Client: The target is a 2'-5' RNA ligase family protein from Haloglomus: MPAYSLNVPVPSDVARLAAGLATECLTAEPREHHTMVLKRLGEAEDYRRLIGEVRDLLEGTGPIPARVEGVDTFEAPPSGQAPVAYLDVHSPGLMAVHEACCDIVDPFGQVLEGDEYEPHVTIARGGDAGQLRGRDAGPIDWEIERIDVWDAYHENVVESISLT

My starting design is an 82-residue minibinder: GEGFNPRNFDEDDYLMFLEMFQEAAERGGPYAPEIRATIARLQAANERMAARNLAGEDQRADYEEQIRLHERLKELYDEELR

In silico complex, binder last:
Amino acid sequence: MPAYSLNVPVPSDVARLAAGLATECLTAEPREHHTMVLKRLGEAEDYRRLIGEVRDLLEGTGPIPARVEGVDTFEAPPSGQAPVAYLDVHSPGLMAVHEACCDIVDPFGQVLEGDEYEPHVTIARGGDAGQLRGRDAGPIDWEIERIDVWDAYHENVVESISLT
Amino acid sequence: GEGFNPRNFDEDDYLMFLEMFQEAAERGGPYAPEIRATIARLQAANERMAARNLAGEDQRADYEEQIRLHERLKELYDEELR
């Protein structure tokens, strides 16, 4: 059964920054595939209806500005190794889209969804990942021009939504 | 399976999958008791990892167990849907 999310592809310079920072850790597990989650949708009883609602929500939305502003950590992630080091991404436009998506699909829990949503790109987790906290990173500015419908259960992009 | 890799989960993918697995158990099929038991073990592993992080202790064994439990939940979920 597919498990859908809306994901934002990150540009290659952002991915290289995350990968480079991960190599400074000795014992942390690095993230290999860099992306940014916009909203988890879960299973869909009617995929076409769900994605139609998302496309309607995004209608008229142009490219969304985003900026890498530094490195921070999640000390208590919902699961998996802690801490999680990540690139902190500032994007008020993406925050607004996430909030609107919560009207389509309720948040999954109270961490990193809904009021707690924080746009970010995971660098590494566990071990000595905490050493990265507060590290200078960026600034890197870009415009989000595409949102991918990702199937986390099968790990593939199902389709894409252009913002241009 | 080839596509399903819990090591690739983002930080809160767990919560989405937990809700999916809990809903499958609530449908009351033949695998529901084992799904619930496996979820409970998964949550216990998360609690141990959190405690080890606070104590500055190695989390790797509990993390590997969490991975195995997610893989088990996928197997049970696939059988429930069959």
């Amino acid at each position: 059964m597919p498990a859908y999310s809306l994901n934002v592809p990150v540009p290659s310079d952002v991915a290289r920054l995350a990968a480079g920072l991960a190599t400074e850790c000795l014992t942390a597990e690095p993230r290999e595939h860099h992306t940014m989650v916009l909203k988890r949708l879960g299973e869909a009883e009617d995929y076409r209806r769900l994605i139609g609602e998302v496309r309607d929500l995004l209608e008229g939305t142009g490219p969304i500005p985003a900026r890498v502003e530094g490195v921070d950590t999640f000390e208590a992630p919902p699961s998996g190794q802690a801490p999680v080091a990540y690139l902190d991404v500032h994007s008020p436009g993406l925050m607004a889209v996430h909030e609107a998506c919560c009207d389509i699909v309720d948040p999954f829990g109270q961490v990193l969804e809904g009021d707690e949503y924080e746009p970010h790109v995971t660098i590494a987790r566990g071990g000595d990942a905490g050493q990265l906290r507060g590290r200078d990173a960026g600034p890197i500015d870009w415009e989000i021009e595409r949102i991918d419908v990702w199937d986390a259960y099968h790990e593939n992009v199902v389709e894409s939504i252009s913002l241009t | 399976g080839e596509g399903f890799n819990p090591r690739n989960f983002d930080e809160d993918d767990y919560l989405m999958f937990l809700e999916m697995f809990q809903e499958a158990a609530e449908r009351g099929g033949p695998y529901a008791p084992e799904i619930r038991a496996t979820i409970a073990r998964l949550q216990a592993a998360n609690e141990r990892m959190a405690a080890r992080n606070l104590a500055g202790e190695d989390q790797r064994a509990d993390y590997e167990e969490q991975i195995r439990l997610h893989e088990r939940l996928k197997e049970l979920y696939d059988e429930e849907l069959r």

Where does it sit?

Consultant: Its first helix lies across target strands bearing R40, H120 and T122, while its other helices meet the target loop around S79. All structures and outcomes here are computed predictions, not laboratory measurements.

Client: The first binder variant is D12->H + Y63->F. D12 forms a salt bridge with target R40 but lies near E113; Y63 touches target G80 and Q81.

Consultant: The pair is predicted to boost binding and becomes the current lead. H12 rests against target V37, R40, L112 and Y117, and F63 against E29 and Q81. Removing a negative charge beside E113 may help.

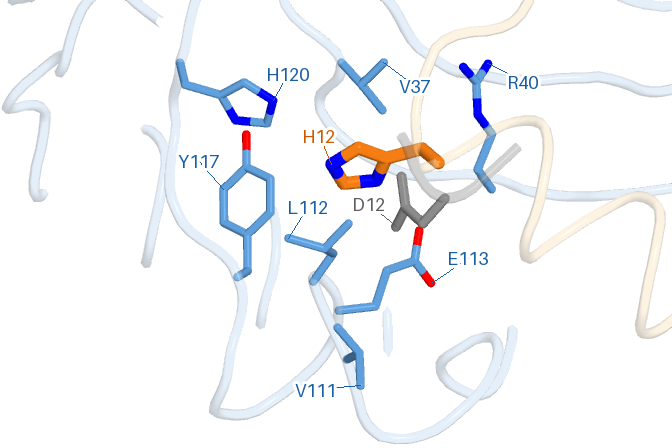
D12->H near target R40, L112 and E113, with the old side chain gray, the new one orange and target residues blue. Throughout, dashed lines are the polar contacts of just the one model drawn; the text goes by what most predictions agree on, which may be fewer bonds.

Client: Next is N8->Q + E11->Y + D13->E + E19->Q. N8 hydrogen-bonds to target E155, E11 to H120 and T122, and E19 to the G109 backbone; D13 pairs with R40.

Consultant: Predicted affinity falls. All those links disappear, which probably outweighs Y11's new contact with target V111.

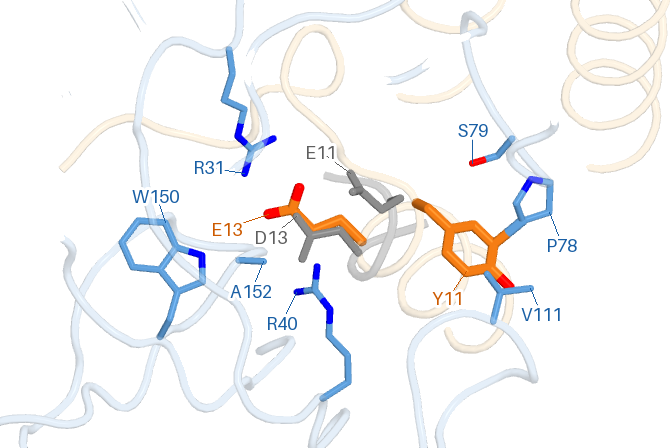
E11->Y + D13->E near target R40, P78 and A152.

Client: What about E11->I + D13->R + L81->K? The first two hold target H120, T122 and R40; L81 has no lasting partner.

Consultant: The prediction is essentially level, so the current lead stays. R13 pairs with target E155 and K81 touches M1, perhaps offsetting the hydrogen bonds that I11 cannot make.

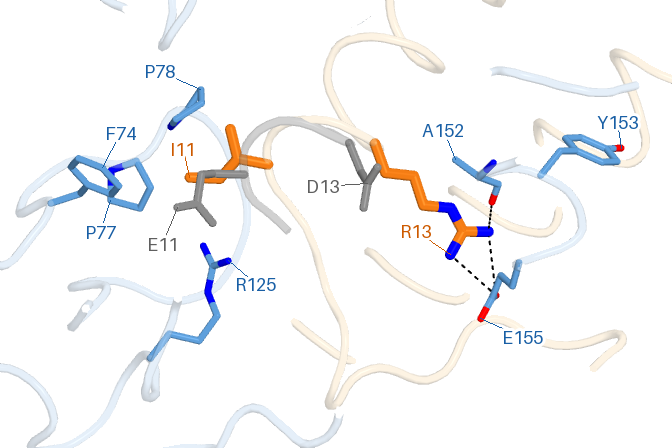
E11->I + D13->R near target P78, A152 and E155.

Client: And N8->E + D13->E + F17->D? N8 meets target E155, D13 meets R40, and helix residue F17 covers A3, A152 and Y153.

Consultant: It comes out far behind in the prediction, with no reliable placement. E8 might repel target E155, and D17 would put charge where a ring packs.

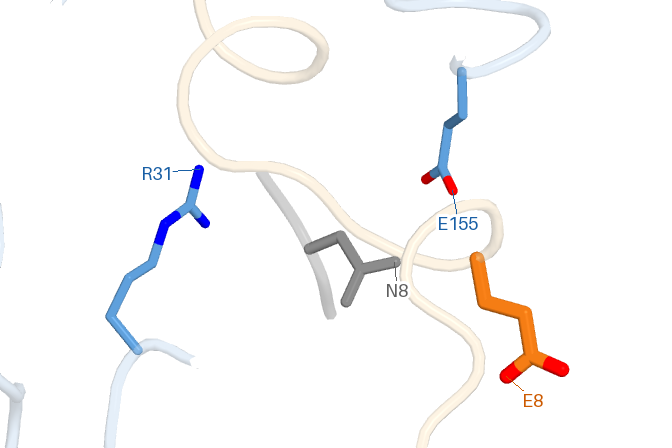
N8->E near target R31 and E155, with the variant laid onto the earlier pose.

Client: Consider N8->R + A50->V. Loop residue N8 bonds to target R31 and E155; A50 makes no consistent contact.

Consultant: This is predicted to diminish binding. R8 forms a salt bridge with target E155 and V50 grazes A76 and P77, while binder F4 leaves Y153. The responsible substitution is unclear.

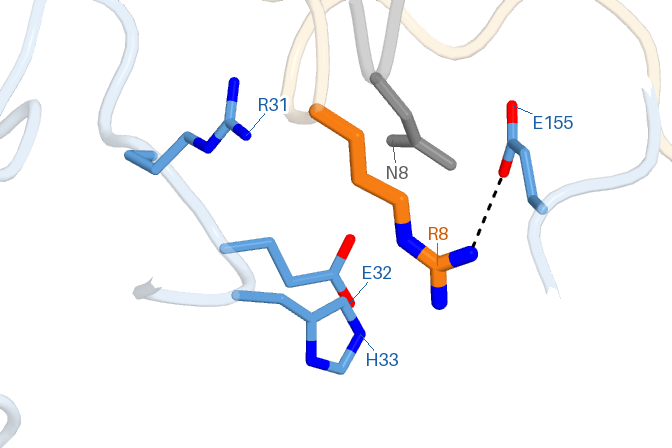
N8->R near target R31, H33 and E155.

Client: How about D10->E + Y14->R + M16->E + D78->N? D10 pairs with target R40, Y14 touches S79, M16 nestles among A3, R40, G42 and F108, and D78 bonds to Y153.

Consultant: Predicted affinity falls sharply, and the model cannot place the binder convincingly. Burying a charge in M16's niche is one plausible cause.

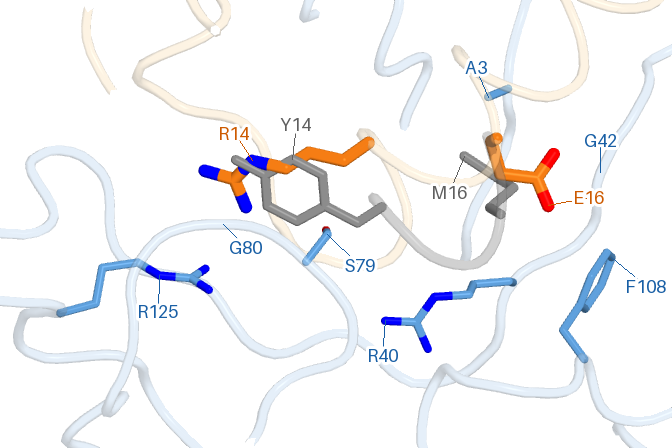
M16->E + Y14->R near target A3, R40, S79 and F108.

Client: Now N8->R + E23->R + L81->Q. N8 bonds to target R31 and E155; the others lack regular partners.

Consultant: It comes out ahead in the prediction and becomes the current lead. R8 bridges to target E32 and E155, R23 lies against F108, and Q81 stays free. The charges look complementary, but R8 also appears in a losing variant, so it cannot take sole credit.

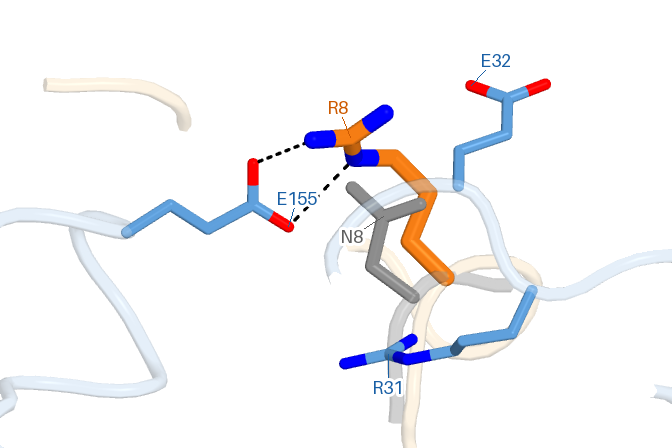
N8->R near target R31, E32 and E155.

Client: Take E2->P + M20->Y + R23->L + F63->R. E2 brushes target Y153, M20 lies among M1, A3, G42, E43 and F108, R23 touches F108, and F63 touches Q81.

Consultant: Predicted affinity holds about steady, so the current lead remains. Y20 bonds to the target backbone and R63 pairs with E29, possibly balancing the F108 contacts lost at binder positions 20 and 23.

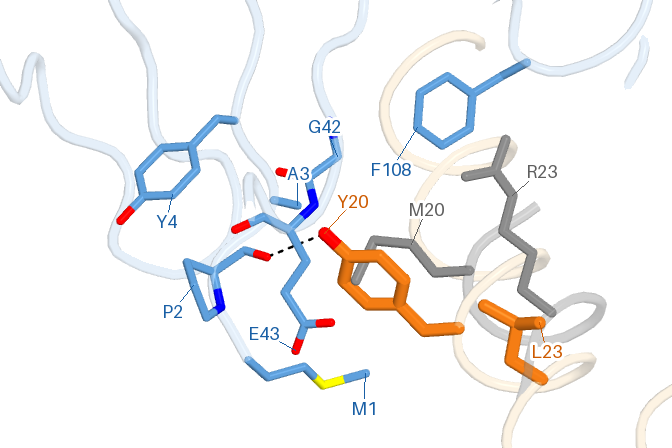
M20->Y + R23->L near target P2, G42, E43 and F108.

Client: What of D10->N + D13->N + E19->D? D10 touches target R31 and bonds to T122, D13 skims A152, and E19 meets F108 and G109.

Consultant: The prediction puts it far behind. The binder shifts, N10 loses its contacts and binder E11 leaves target H120, although N13 bonds to R40. The acid at position 10 may help seat the helix.

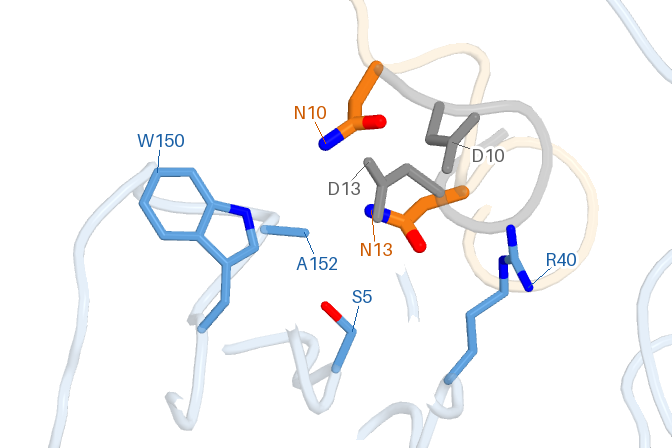
D10->N + D13->N near target R40 and A152, with the old binder laid onto the new pose.

Client: And G1->Q + M16->Y? G1 is free, while M16 fits among target A3, Y4, R40, G42 and F108.

Consultant: These are predicted to diminish binding greatly. Y16 adds hydrogen bonds to the target's Y4 and G42 backbone, but binder L15 and E19 lose contacts. Since Q1 scarcely reaches the target, the likelier cause is a rigid ring crowding methionine's niche.

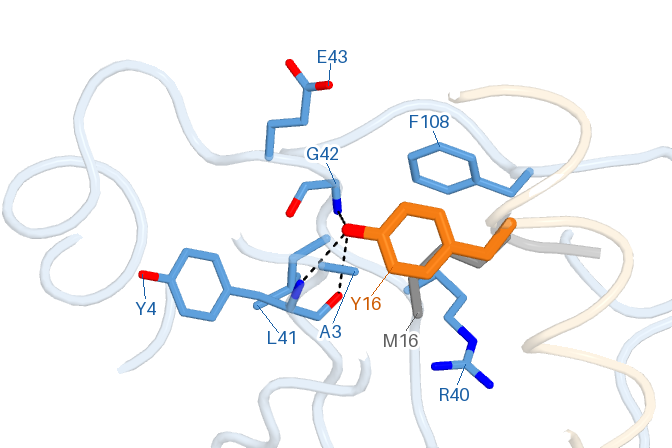
M16->Y near target Y4, R40, G42 and F108.

Client: Then Y14->L + Y31->R + Q66->E + H70->Y. Y14 touches target S79, G80 and R125, Q66 bonds to S79, H70 grazes it, and Y31 has no partner.

Consultant: Predicted affinity rises, making this the current lead. L14 rests on target S79, E66 and Y70 hydrogen-bond to it, and E66 also reaches the G80 backbone. Binder R31 stays free. A closer grip on this loop probably helps, though no substitution is isolated.

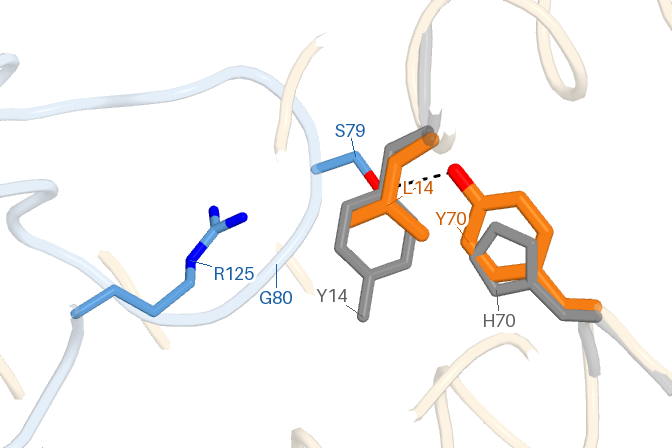
Y14->L + H70->Y near target S79, G80 and R125.

Client: Next, R7->K + E11->N + L15->E + K74->Y. R7 is free, E11 bonds to target H120 and T122, L15 touches R40, P78 and V111, and K74 touches M1 and Y153.

Consultant: This one falls behind in the prediction. K7 pairs with target E29 and N11 keeps both bonds, but Y74 misses Y153. E15 puts charge beside nonpolar P78 and V111, which may be costly.

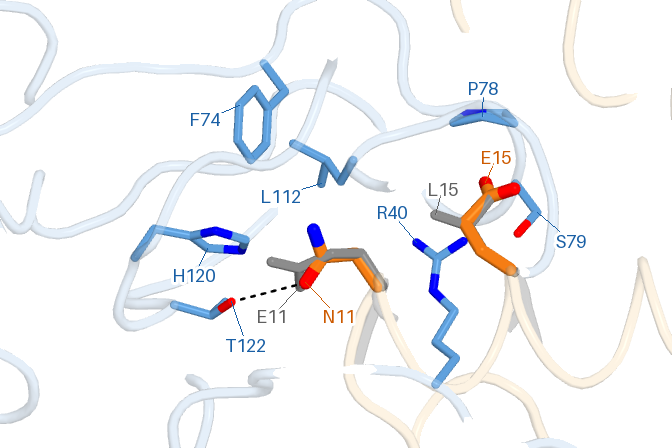
E11->N + L15->E near target R40, P78, H120 and T122.

Client: What about H12->V + D13->R + L42->V + Q59->S? H12 bonds to target R40 and Q59 to the A82 backbone; D13 touches A152 and L42 brushes S79.

Consultant: Predicted affinity drops steeply. V12 still packs but cannot hydrogen-bond through its side chain, and S59 seems too short to reach. Losing both bonds may explain it.

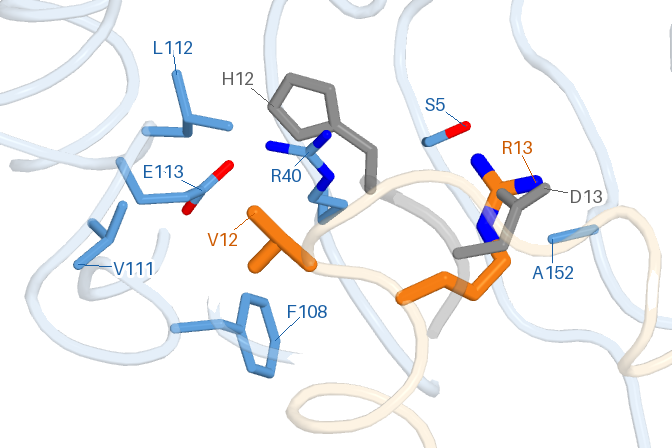
H12->V + D13->R near target R40, L112 and A152.

Client: Consider E2->D + F9->Y + D10->R + Q59->Y. E2 and F9 make only glancing contacts, D10 lies against target R31, and Q59 bonds to A82.

Consultant: It lands far behind in the prediction. R10 brings positive charge beside target R31, Y59 loses the A82 bond, and the binder shifts. Repulsion plausibly contributes.

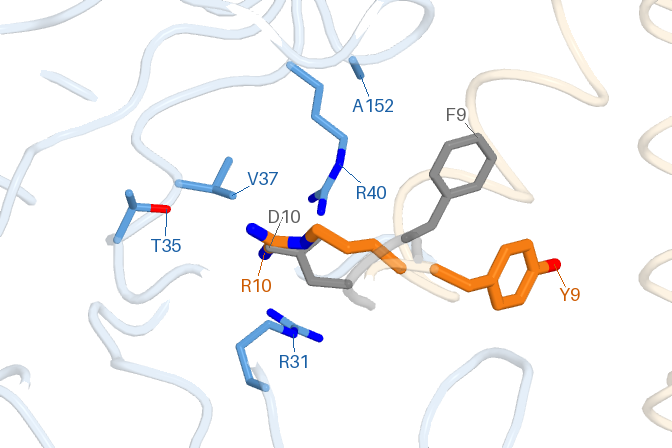
D10->R + F9->Y near target R31, V37 and R40.

Client: How about E11->D + M16->D + M20->Y + N53->A? E11 holds target H120 and T122, both methionines touch A3, G42 and F108, and N53 bonds to the E75 backbone.

Consultant: The set is predicted to diminish binding severely. D11 and D16 pair with target R125 and R40, but the H120, T122 and E75 bonds vanish, and neither D16 nor Y20 touches F108. Salt bridges apparently cannot replace that fit.

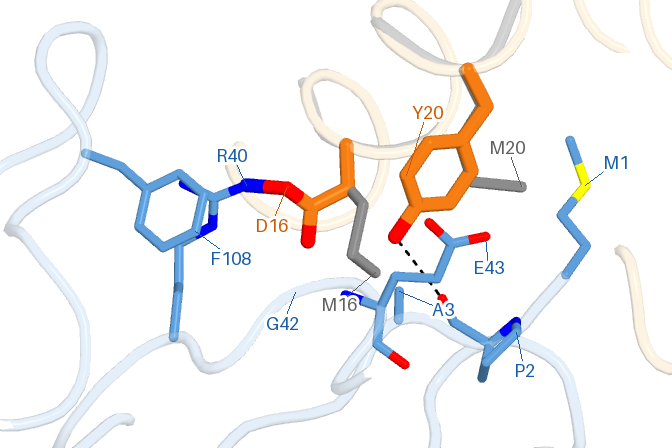
M20->Y + M16->D near target A3, R40 and F108, with the old binder laid onto the new pose.

Client: And F9->Q + M20->Y + N53->S? F9 skims target R31 and A152, M20 spans M1 to F108, and N53 bonds to E75.

Consultant: Predicted affinity falls. Q9, Y20 and S53 all bond to the target backbone, yet the E75 link goes and binder R8 releases target R31. Those losses may matter more, since Y20 is tolerated in another variant.

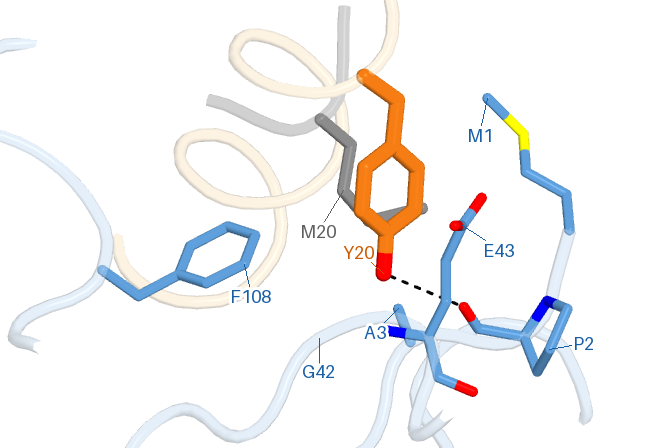
M20->Y near target P2, E43 and F108.

Client: Take L14->F + F63->E + E66->R + Y77->F. L14 and E66 meet target S79, F63 rests on G80 and Q81, and Y77 bonds to E43.

Consultant: It trails badly in the prediction. E63 pairs with target R125 but nears E29, R66 loses its loop bonds and approaches R125, and F77 lacks the hydroxyl for E43. Like charges and lost bonds probably both hurt.

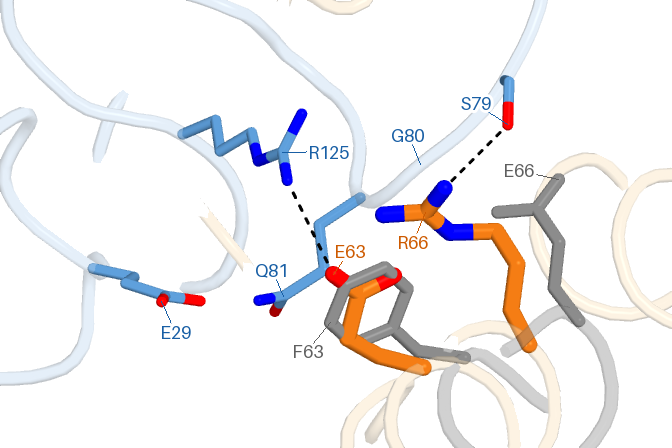
F63->E + E66->R near target E29, S79 and R125.

Client: Which design is best overall?

Consultant: The current lead, with a confidently modelled interface and predicted binding far above the start. It carries N8->R + D12->H + Y14->L + E23->R + Y31->R + Y63->F + Q66->E + H70->Y + L81->Q: GEGFNPRRFDEHDLLMFLEMFQRAAERGGPRAPEIRATIARLQAANERMAARNLAGEDQRADFEEEIRLYERLKELYDEEQR

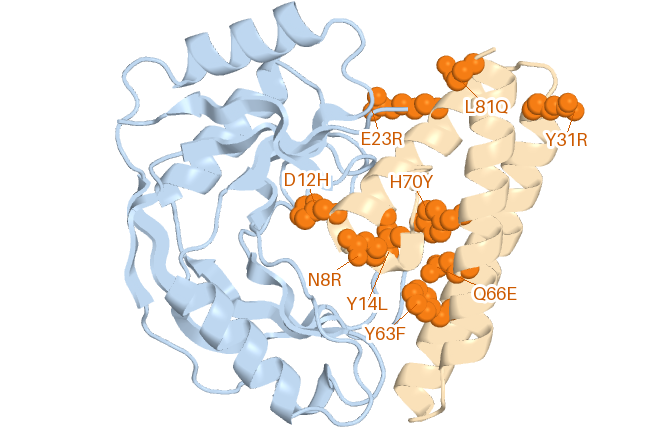
The final complex, with the target pale blue, the binder pale orange and substituted side chains as orange spheres.

Client: What does this target want from a binder?

Consultant: The predictions favor a nonpolar face on the first helix: L15 against target P78 and V111, flexible M16 and M20 by A3 and F108, and F17 by A152. Around it they favor polar partners: R8 for target E155, D10 for R31, E11 for H120 and T122, H12 for R40, and Y77 for E43. The target's S79 loop suits packing from L14 and F63, with hydrogen bonds from N53, Q59, E66 and Y70.

They disfavor acids at binder positions 15 to 17, a ring at 16, replacing D10, shortening 53 or 59, and like charges beside target R31, R125 or E29. Because every variant combines substitutions, each preference remains an inference.